# Side-chain swaps in a minibinder against a pentraxin family member

The target was a pentraxin family member from Euteleostomi.

Target sequence: FRLSFTLRTNYMYVRAKRTLREELFALSVCLWLKPGSAGLGLGTPFSYSVPGQANELVLIEWGNNPMELLVNDKAATLPLALTDAKWHHVCVTWTTRDGVWEAYQDGVRRGTGENLAPWHPIKPSGIFILGQEQDTLGGRFDASQAFVGEISDLNLWGRVLGPTEVSQLAACEVRGTGDVLGWSEAALELHGGVAKLPLSACH

Starting binder sequence: HDTEEEIEARIKKVLKQFAKDYVKELKRKGYELLSSGYGKDPKDDNVWIIVVHYQLVDGRVEKVEYWLSEKGRVLARRIRQ

This is the structural model for those sequences.
């Protein structure tokens, strides 16, 4: 299945019922996304907020800024180009060791960096939201930061995926299921008119 | 004739040198390096980008972008906040 976010609003979002139970010292977040036609930026396809830090783990492109990964409210610029109204596979990896991250578009690594919130493990007991940036735990959405378009196969692992694994996911050669958050296993709450449509990007 | 691995290693070396120079000068001024990275320019695969984020003394964040040729020469620079 895929999720469709049809309008730029402050009330269309999806919440995963599962939360993170333990700290993460490494992660990979991967998804298929298709941006809606014409917009200033991608918005926020994925956000994770915890008590005391609304921007614990965020993928966002807003304003005139490029795509960013946020960890503990610290940003790294991702050299990705996603706003062409086509399906793209995106993976972003991060680890506490030296704050190293890698960004992939359509199975190919586009960039890497370091010092992004080093030695700060991702805190548990938060709220995962698709389609909105959280200004407070689980809420305070802003339409200017909303994602409009379609999302499928969002998965979160507690480890850094290798380049071959990412390439296989992007080629639809394997259907990965995240050990922290799995697309086929996630209980999702749809809010504000988000549609659940048949067929994923890898159908 | 340069391989992509040779080009990337050159870009990474430029970033490491920028980070060394900025840490020394910025730390004396009370600025803090927050993150750094590099990748290909999404608009031109023959151009590389280095991005450095640092925090000013008043708490604002500056994002400095450098566009580099495959030989590591700076083609352009941009500062965002």
């Amino acid at each position: 299945f895929r999720l469709s976010f049809t309008l730029r609003t402050n009330y269309m979002y999806v919440r995963a019922k599962r939360t993170l139970r333990e700290e993460l010292f490494a992660l990979s977040v991967c998804l298929w996304l298709k941006p809606g036609s014409a917009g200033l930026g991608l918005g926020t396809p994925f956000s994770y907020s915890v008590p005391g830090q609304a921007n614990e783990l965020v993928l966002i492109e807003w304003g005139n800024n490029p795509m960013e990964l946020l960890v503990n409210d610290k940003a790294a610029t991702l050299p990705l180009a996603l706003t062409d109204a086509k399906w793209h596979h995106v993976c972003v990896t991060w680890t506490t060791r030296d704050g190293v991250w890698e960004a992939y578009q359509d199975g190919v690594r586009r960039g890497t960096g370091e010092n992004l919130a080093p030695w700060h493990p991702i805190k548990p007991s938060g709220i995962f939201i698709l389609g909105q940036e959280q200004d407070t735990l689980g809420g305070r959405f802003d339409a200017s930061q909303a994602f409009v378009g379609e999302i499928s196969d969002l998965n979160l692992w507690g480890r850094v995926l290798g380049p071959t694994e990412v390439s296989q996911l992007a080629a639809c050669e394997v259907r990965g299921t995240g050990d922290v958050l799995g697309w086929s296993e996630a209980a999702l709450e749809l809010h504000g008119g988000v549609a659940k449509l048949p067929l994923s990007a890898c159908h | 004739h340069d391989t992509e691995e040779e080009i990337e290693a050159r870009i990474k070396k430029v970033l490491k040198q920028f980070a060394k120079d900025y840490v020394k000068e910025l730390k004396r001024k009370g600025y803090e390096l927050l993150s750094s990275g590099y990748g290909k320019d999404p608009k031109d695969d023959n151009v590389w980008i280095i991005v450095v984020h640092y925090q000013l003394v008043d708490g604002r964040v500056e994002k400095v972008e450098y566009w580099l040729s495959e030989k590591g020469r700076v083609l352009a620079r941009r500062i965002r906040q």

All structures and binding outcomes described here were computed rather than measured, by predicting each complex and scoring its interface.

## 1. D41→Y

Predicted binding was stronger with D41→Y than for the starting design, and this mutant became the best design so far. Binder position 41 lay in a loop, where aspartate and tyrosine alike only grazed the target's R110. The swap replaced a negative charge with an aromatic ring, but no new contact accounted for the gain.

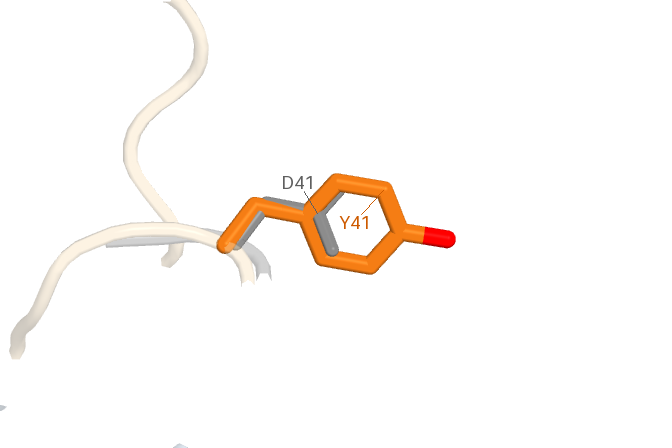
D41→Y, with the old side chain gray and the new one orange; target residues, blue in close-ups, are too distant to be drawn here. Here and below, any dashes link polar atoms that lie close in one sampled model; the discussion ignores those that don't recur across predictions.

## 2. V51→I

V51→I left the modelled interface about as good as before and was not kept. In the binder's second strand, valine rested against the target's T77, and isoleucine did the same. Both are nonpolar and β-branched, and the extra carbon apparently added nothing useful.

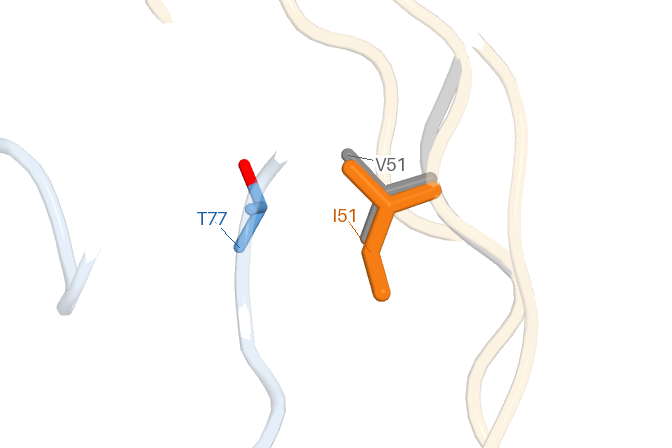
V51→I beside the target's T77.

## 3. I50→A + H53→S

The mutant I50→A + H53→S was far inferior by the score and was discarded. Both positions lay in the binder's second strand, but position 50 had no consistent target contact with either side chain. H53 had hydrogen-bonded to the target's T77 and the backbone of A75 while lying against A75 and A76; the shorter serine kept none of this. That loss was a plausible cause, although shrinking I50 might also have loosened the binder's own fold.

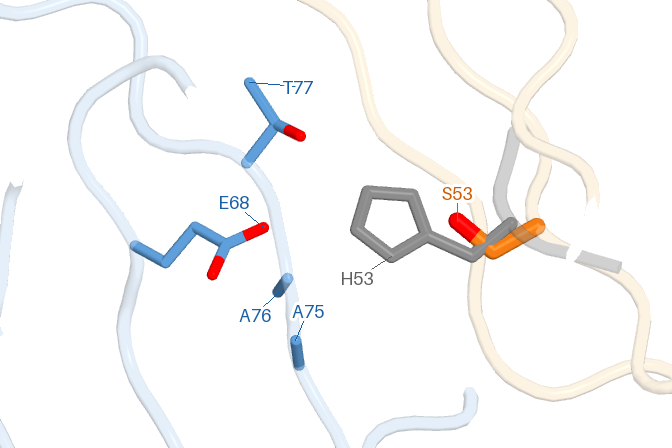
H53→S with the target's E68, A75, A76 and T77.

## 4. L34→T + P42→N

With L34→T + P42→N, the modelled interface deteriorated sharply, and neither swap was retained. The binder's L34, in the first strand, had made a backbone hydrogen bond to the target's N115, while its loop residue P42 had nestled against the target's P79, L80 and A81. The mutant could not be placed reliably, so its contacts were unknown. Both swaps made a nonpolar side chain polar, and their effects could not be separated.

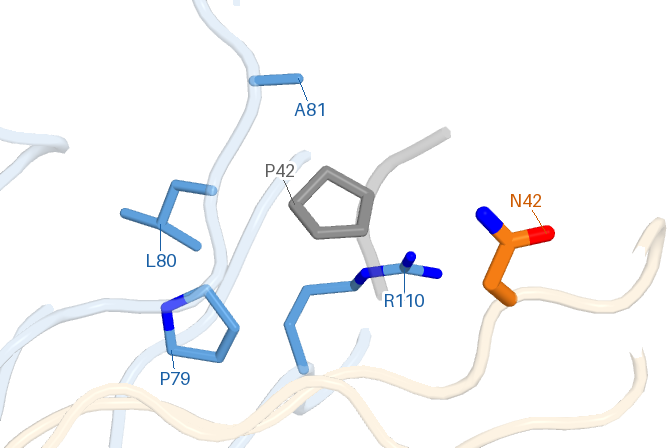
P42→N, laid onto the earlier design's pose, with the target's P79, L80, A81 and R110.

## 5. K40→I

K40→I was expected to hurt binding severely and was rejected. In the binder's first strand, K40 had shared a main-chain hydrogen bond with the target's R110; with isoleucine, the prediction settled on no dependable arrangement. Isoleucine has the same backbone groups, so that bond alone did not explain the result. A long, flexible side chain may have fitted beside the target's arginine more easily than a short, branched one.

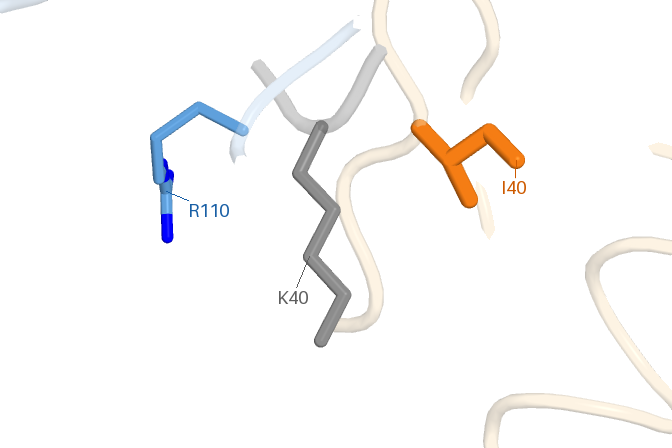
K40→I, superposed on the earlier design's pose, near the target's R110.

## 6. I49→V

Predicted binding was essentially unchanged by I49→V, so the best design so far kept its isoleucine. This second-strand residue had only brushed the target's P79, and the smaller valine made no lasting contact. So marginal an interaction seemed to contribute little.

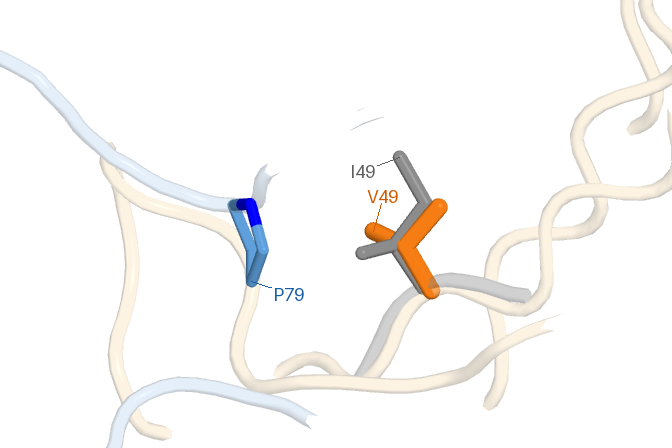
I49→V near the target's P79.

## 7. G39→T

G39→T made predicted binding much weaker and was dropped. The glycine, in the binder's first strand, had been in faint contact with the target's P79, R110 and G111, whereas the threonine mutant had no trustworthy placement. Glycine probably mattered for the room it left: where two chains approach closely, a branched side chain can hold their backbones too far apart to pair.

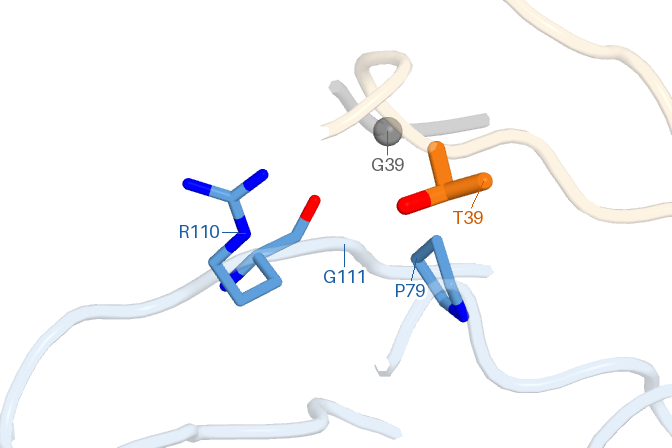
G39→T, overlaid on the earlier design's pose, among the target's P79, R110 and G111.

## 8. P42→R

The single swap P42→R was far inferior by the score and was not adopted. The binder's proline had fitted against the nonpolar target loop of P79, L80 and A81, and with arginine the complex could not be modelled with confidence. A compact ring that also stiffens the binder's loop probably suited this patch better than a flexible, polar side chain. Mutant 4, with asparagine here, was consistent with that reading.

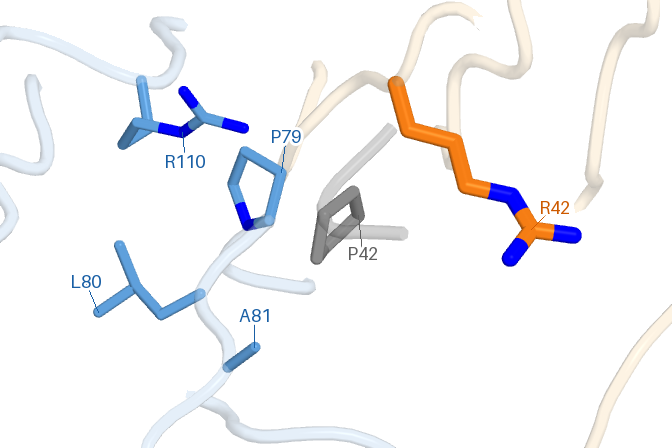
P42→R, placed on the earlier design's pose, with the target's P79, L80, A81 and R110.

## 9. L15→Y

The modelled interface improved with L15→Y, which joined D41→Y in the best design so far. Leucine, in the binder's first helix, had made no persistent target contact, while the longer tyrosine just reached the target's E114. Elsewhere, the binder's H53 ceased to lie against the target's A76. Tyrosine's hydroxyl is a suitable partner for a carboxylate and may have helped, although so light a contact explained the gain only tentatively.

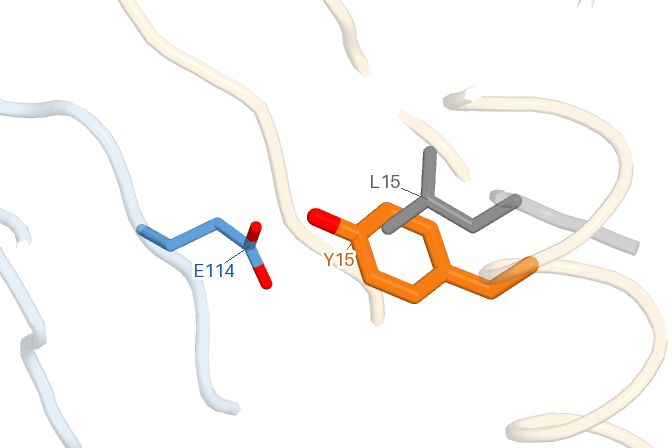
L15→Y and the target's E114.

## 10. Y38→S

Predicted binding was far weaker after Y38→S, and the tyrosine stayed. Serine preserved this first-strand position's main-chain hydrogen bond with the target's T112 but lost the packing against that residue. Renewed contact between the binder's H53 and the target's A76 did not compensate. Strand pairing thus appeared to need reinforcement from a side chain broad enough to cover the neighboring threonine.

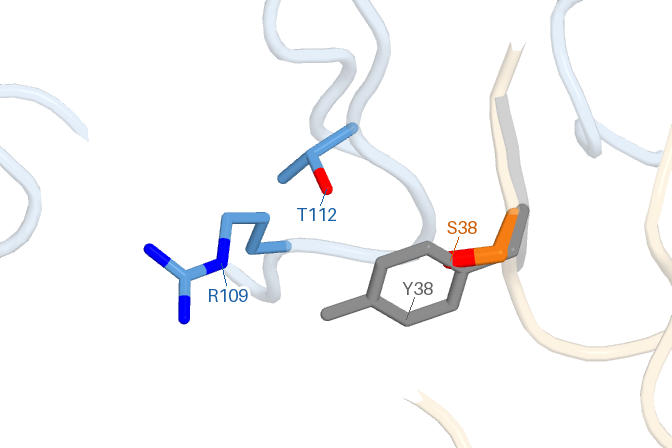
Y38→S with the target's R109 and T112.

## 11. K40→D

K40→D was expected to hurt and was set aside. Aspartate kept the backbone hydrogen bond with the target's R110 and replaced lysine's packing against it with a salt bridge. However, the binder's D45 lost its own salt bridge to that arginine, while the binder's H53 regained contact with the target's A76. The new charge pair seemed merely to displace an existing one. As with isoleucine in mutant 5, losing lysine's long, flexible chain may have been the real cost.

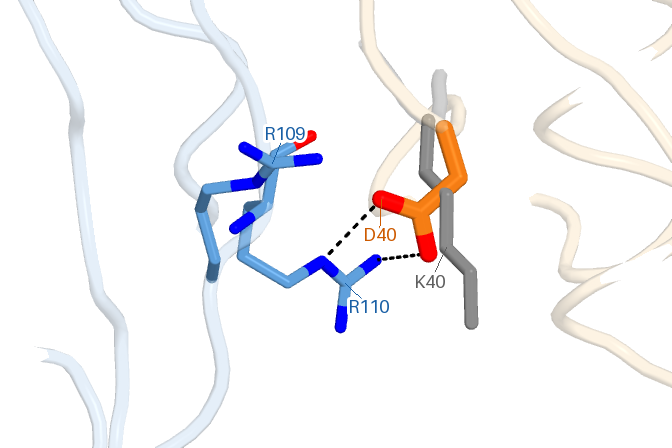
K40→D beside the target's R109 and R110.

## 12. L33→F + S35→P

L33→F + S35→P caused a large deterioration of the modelled interface, and both first-strand swaps were left behind. Phenylalanine retained leucine's packing and backbone hydrogen bond with the target's N115. Proline lay against the target's A75, A76, N115 and L116 but lacked serine's hydrogen bond to the A75 backbone. The binder's L34, V51 and H53 also lost their packing against the target's K74, T77 and A75, respectively. Proline, which donates no hydrogen bond and distorts strands, was the likelier cause, although it was not tested alone.

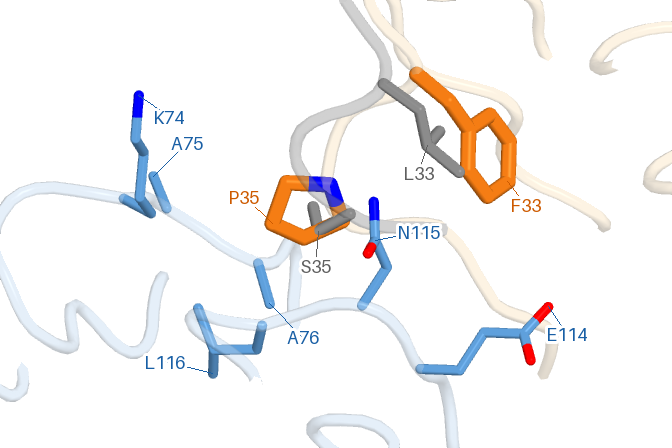
L33→F + S35→P with the target's K74, A75, A76, E114, N115 and L116.

## 13. G37→H + Q81→S

By the score, G37→H + Q81→S was greatly inferior, and the best design so far stood. The binder's G37, in the first strand, had lightly touched the target's W101, T112 and G113, and its terminal Q81 had skimmed the target's N65. No reliable binding position emerged for the mutant. Crowding by a histidine ring between the chains seemed more plausible than an effect at the binder's tip, but the pair of swaps left this unresolved.

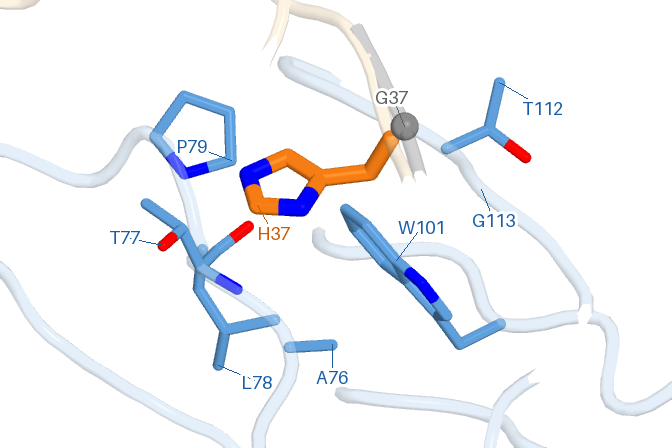
G37→H, laid onto the earlier design's pose, with target residues including W101, T112 and G113.

## 14. S35→H

S35→H weakened predicted binding and was not carried forward. Serine had hydrogen-bonded to the backbone of the target's A75 and sat against A76 and L116. Histidine kept only the A76 contact, but added packing and a hydrogen bond with the target's W101. As in mutant 12, the binder's L34 and H53 lost their packing against the target's K74 and A75. A larger residue here apparently won contacts at the expense of its neighbors' fit.

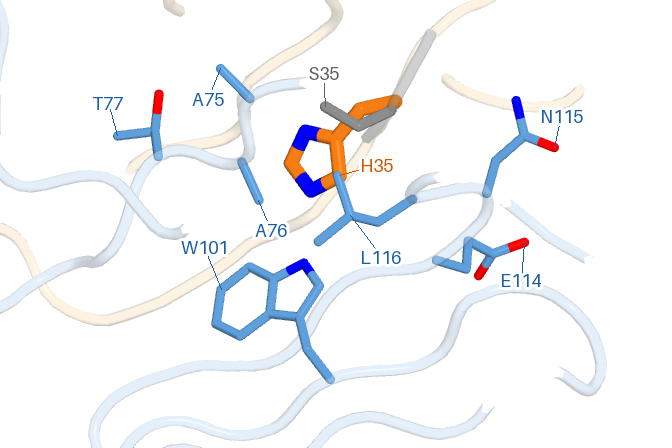
S35→H among target residues including A75, A76, W101 and L116.

## 15. G37→I

The modelled interface deteriorated greatly with G37→I, so glycine was retained. Isoleucine pressed against the target's W101 and G113, which glycine had scarcely reached. Meanwhile, the binder's H53 gained contact with the target's A76 but lost its hydrogen bond to the target's T77. Together with mutant 13, this suggested that bulk at position 37, whether polar or nonpolar, disturbed the seating of the binder's sheet.

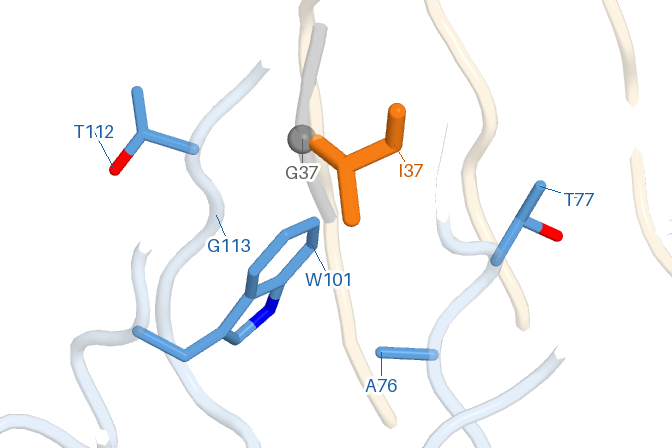
G37→I with the target's A76, T77, W101, T112 and G113.

## 16. V51→T

V51→T was expected neither to help nor to hurt appreciably, and valine remained. Threonine, similar in shape but polar, still leaned on the target's T77, and the binder's H53 picked up contact with the target's A76. Since isoleucine had also been neutral, position 51 seemed to tolerate modest changes in size and polarity among β-branched residues.

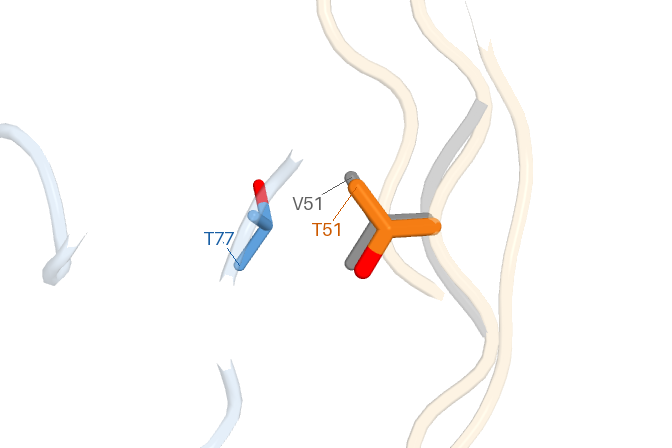
V51→T next to the target's T77.

## 17. A19→V + L33→Y

A19→V + L33→Y gave stronger predicted binding, and both swaps were kept. Position 19, in the binder's first helix, had no sustained target contact before or after. Tyrosine at 33 preserved the packing and backbone hydrogen bond with the target's N115. The binder's L34 regained a backbone hydrogen bond to that asparagine, while its S35 lost packing against the target's A76. Tyrosine may have settled the strand, or valine may have filled space within the binder; neither could be credited alone.

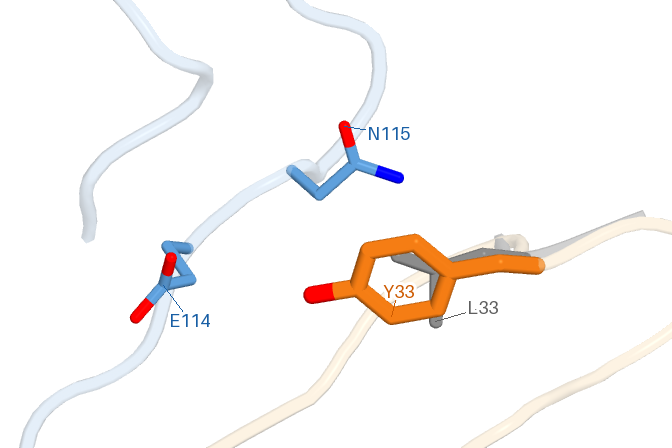
L33→Y with the target's E114 and N115.

## The final design and what the predictions favored

Mutant 17 was the best design overall, carrying L15→Y + A19→V + L33→Y + D41→Y. Its predicted binding was far stronger than that of the start, and its interface was modelled with confidence. In this model, the binder's Y15 packed against and hydrogen-bonded to the target's E114, which also formed a salt bridge with the binder's K16.

Final binder sequence: HDTEEEIEARIKKVYKQFVKDYVKELKRKGYEYLSSGYGKYPKDDNVWIIVVHYQLVDGRVEKVEYWLSEKGRVLARRIRQ

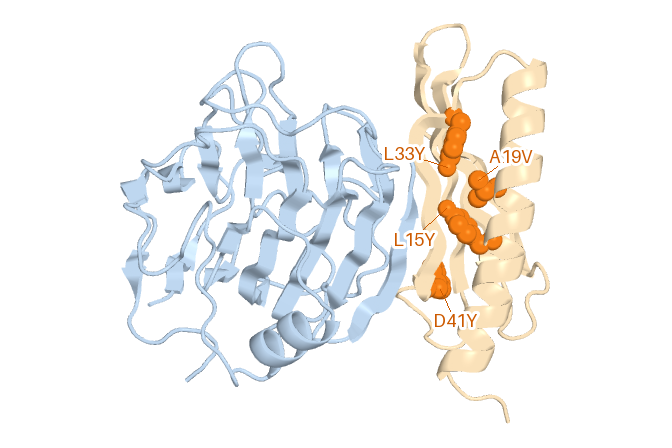
The final complex, with the target pale blue, the binder pale orange and side chains that differ from the start as orange spheres.

The predictions favored a binder whose first strand paired, through the backbones of S36, Y38 and K40, with the target's E114, T112 and R110. Along that binder strand they preferred a small hydrogen-bonding serine at 35, glycines at 37 and 39, a broad aromatic ring at 38 and a long, flexible lysine at 40. Proline at binder position 42 suited the target's nonpolar P79–A81 loop, and histidine at 53 probably suited the surface near the target's A75. Salt bridges from the binder's E8, D45 and K63 to the target's R109, R110 and E68 completed the interface, although those positions were never varied.

The predicted gains came around this core, from tyrosines at binder positions 15 and 41 and from V19 together with Y33, while positions 49 and 51 tolerated conservative swaps. The models argued against adding bulk at 35, 37 or 39, shortening the side chains at 38 or 40, replacing P42 with a polar residue, or introducing a charge that competed for an existing salt bridge.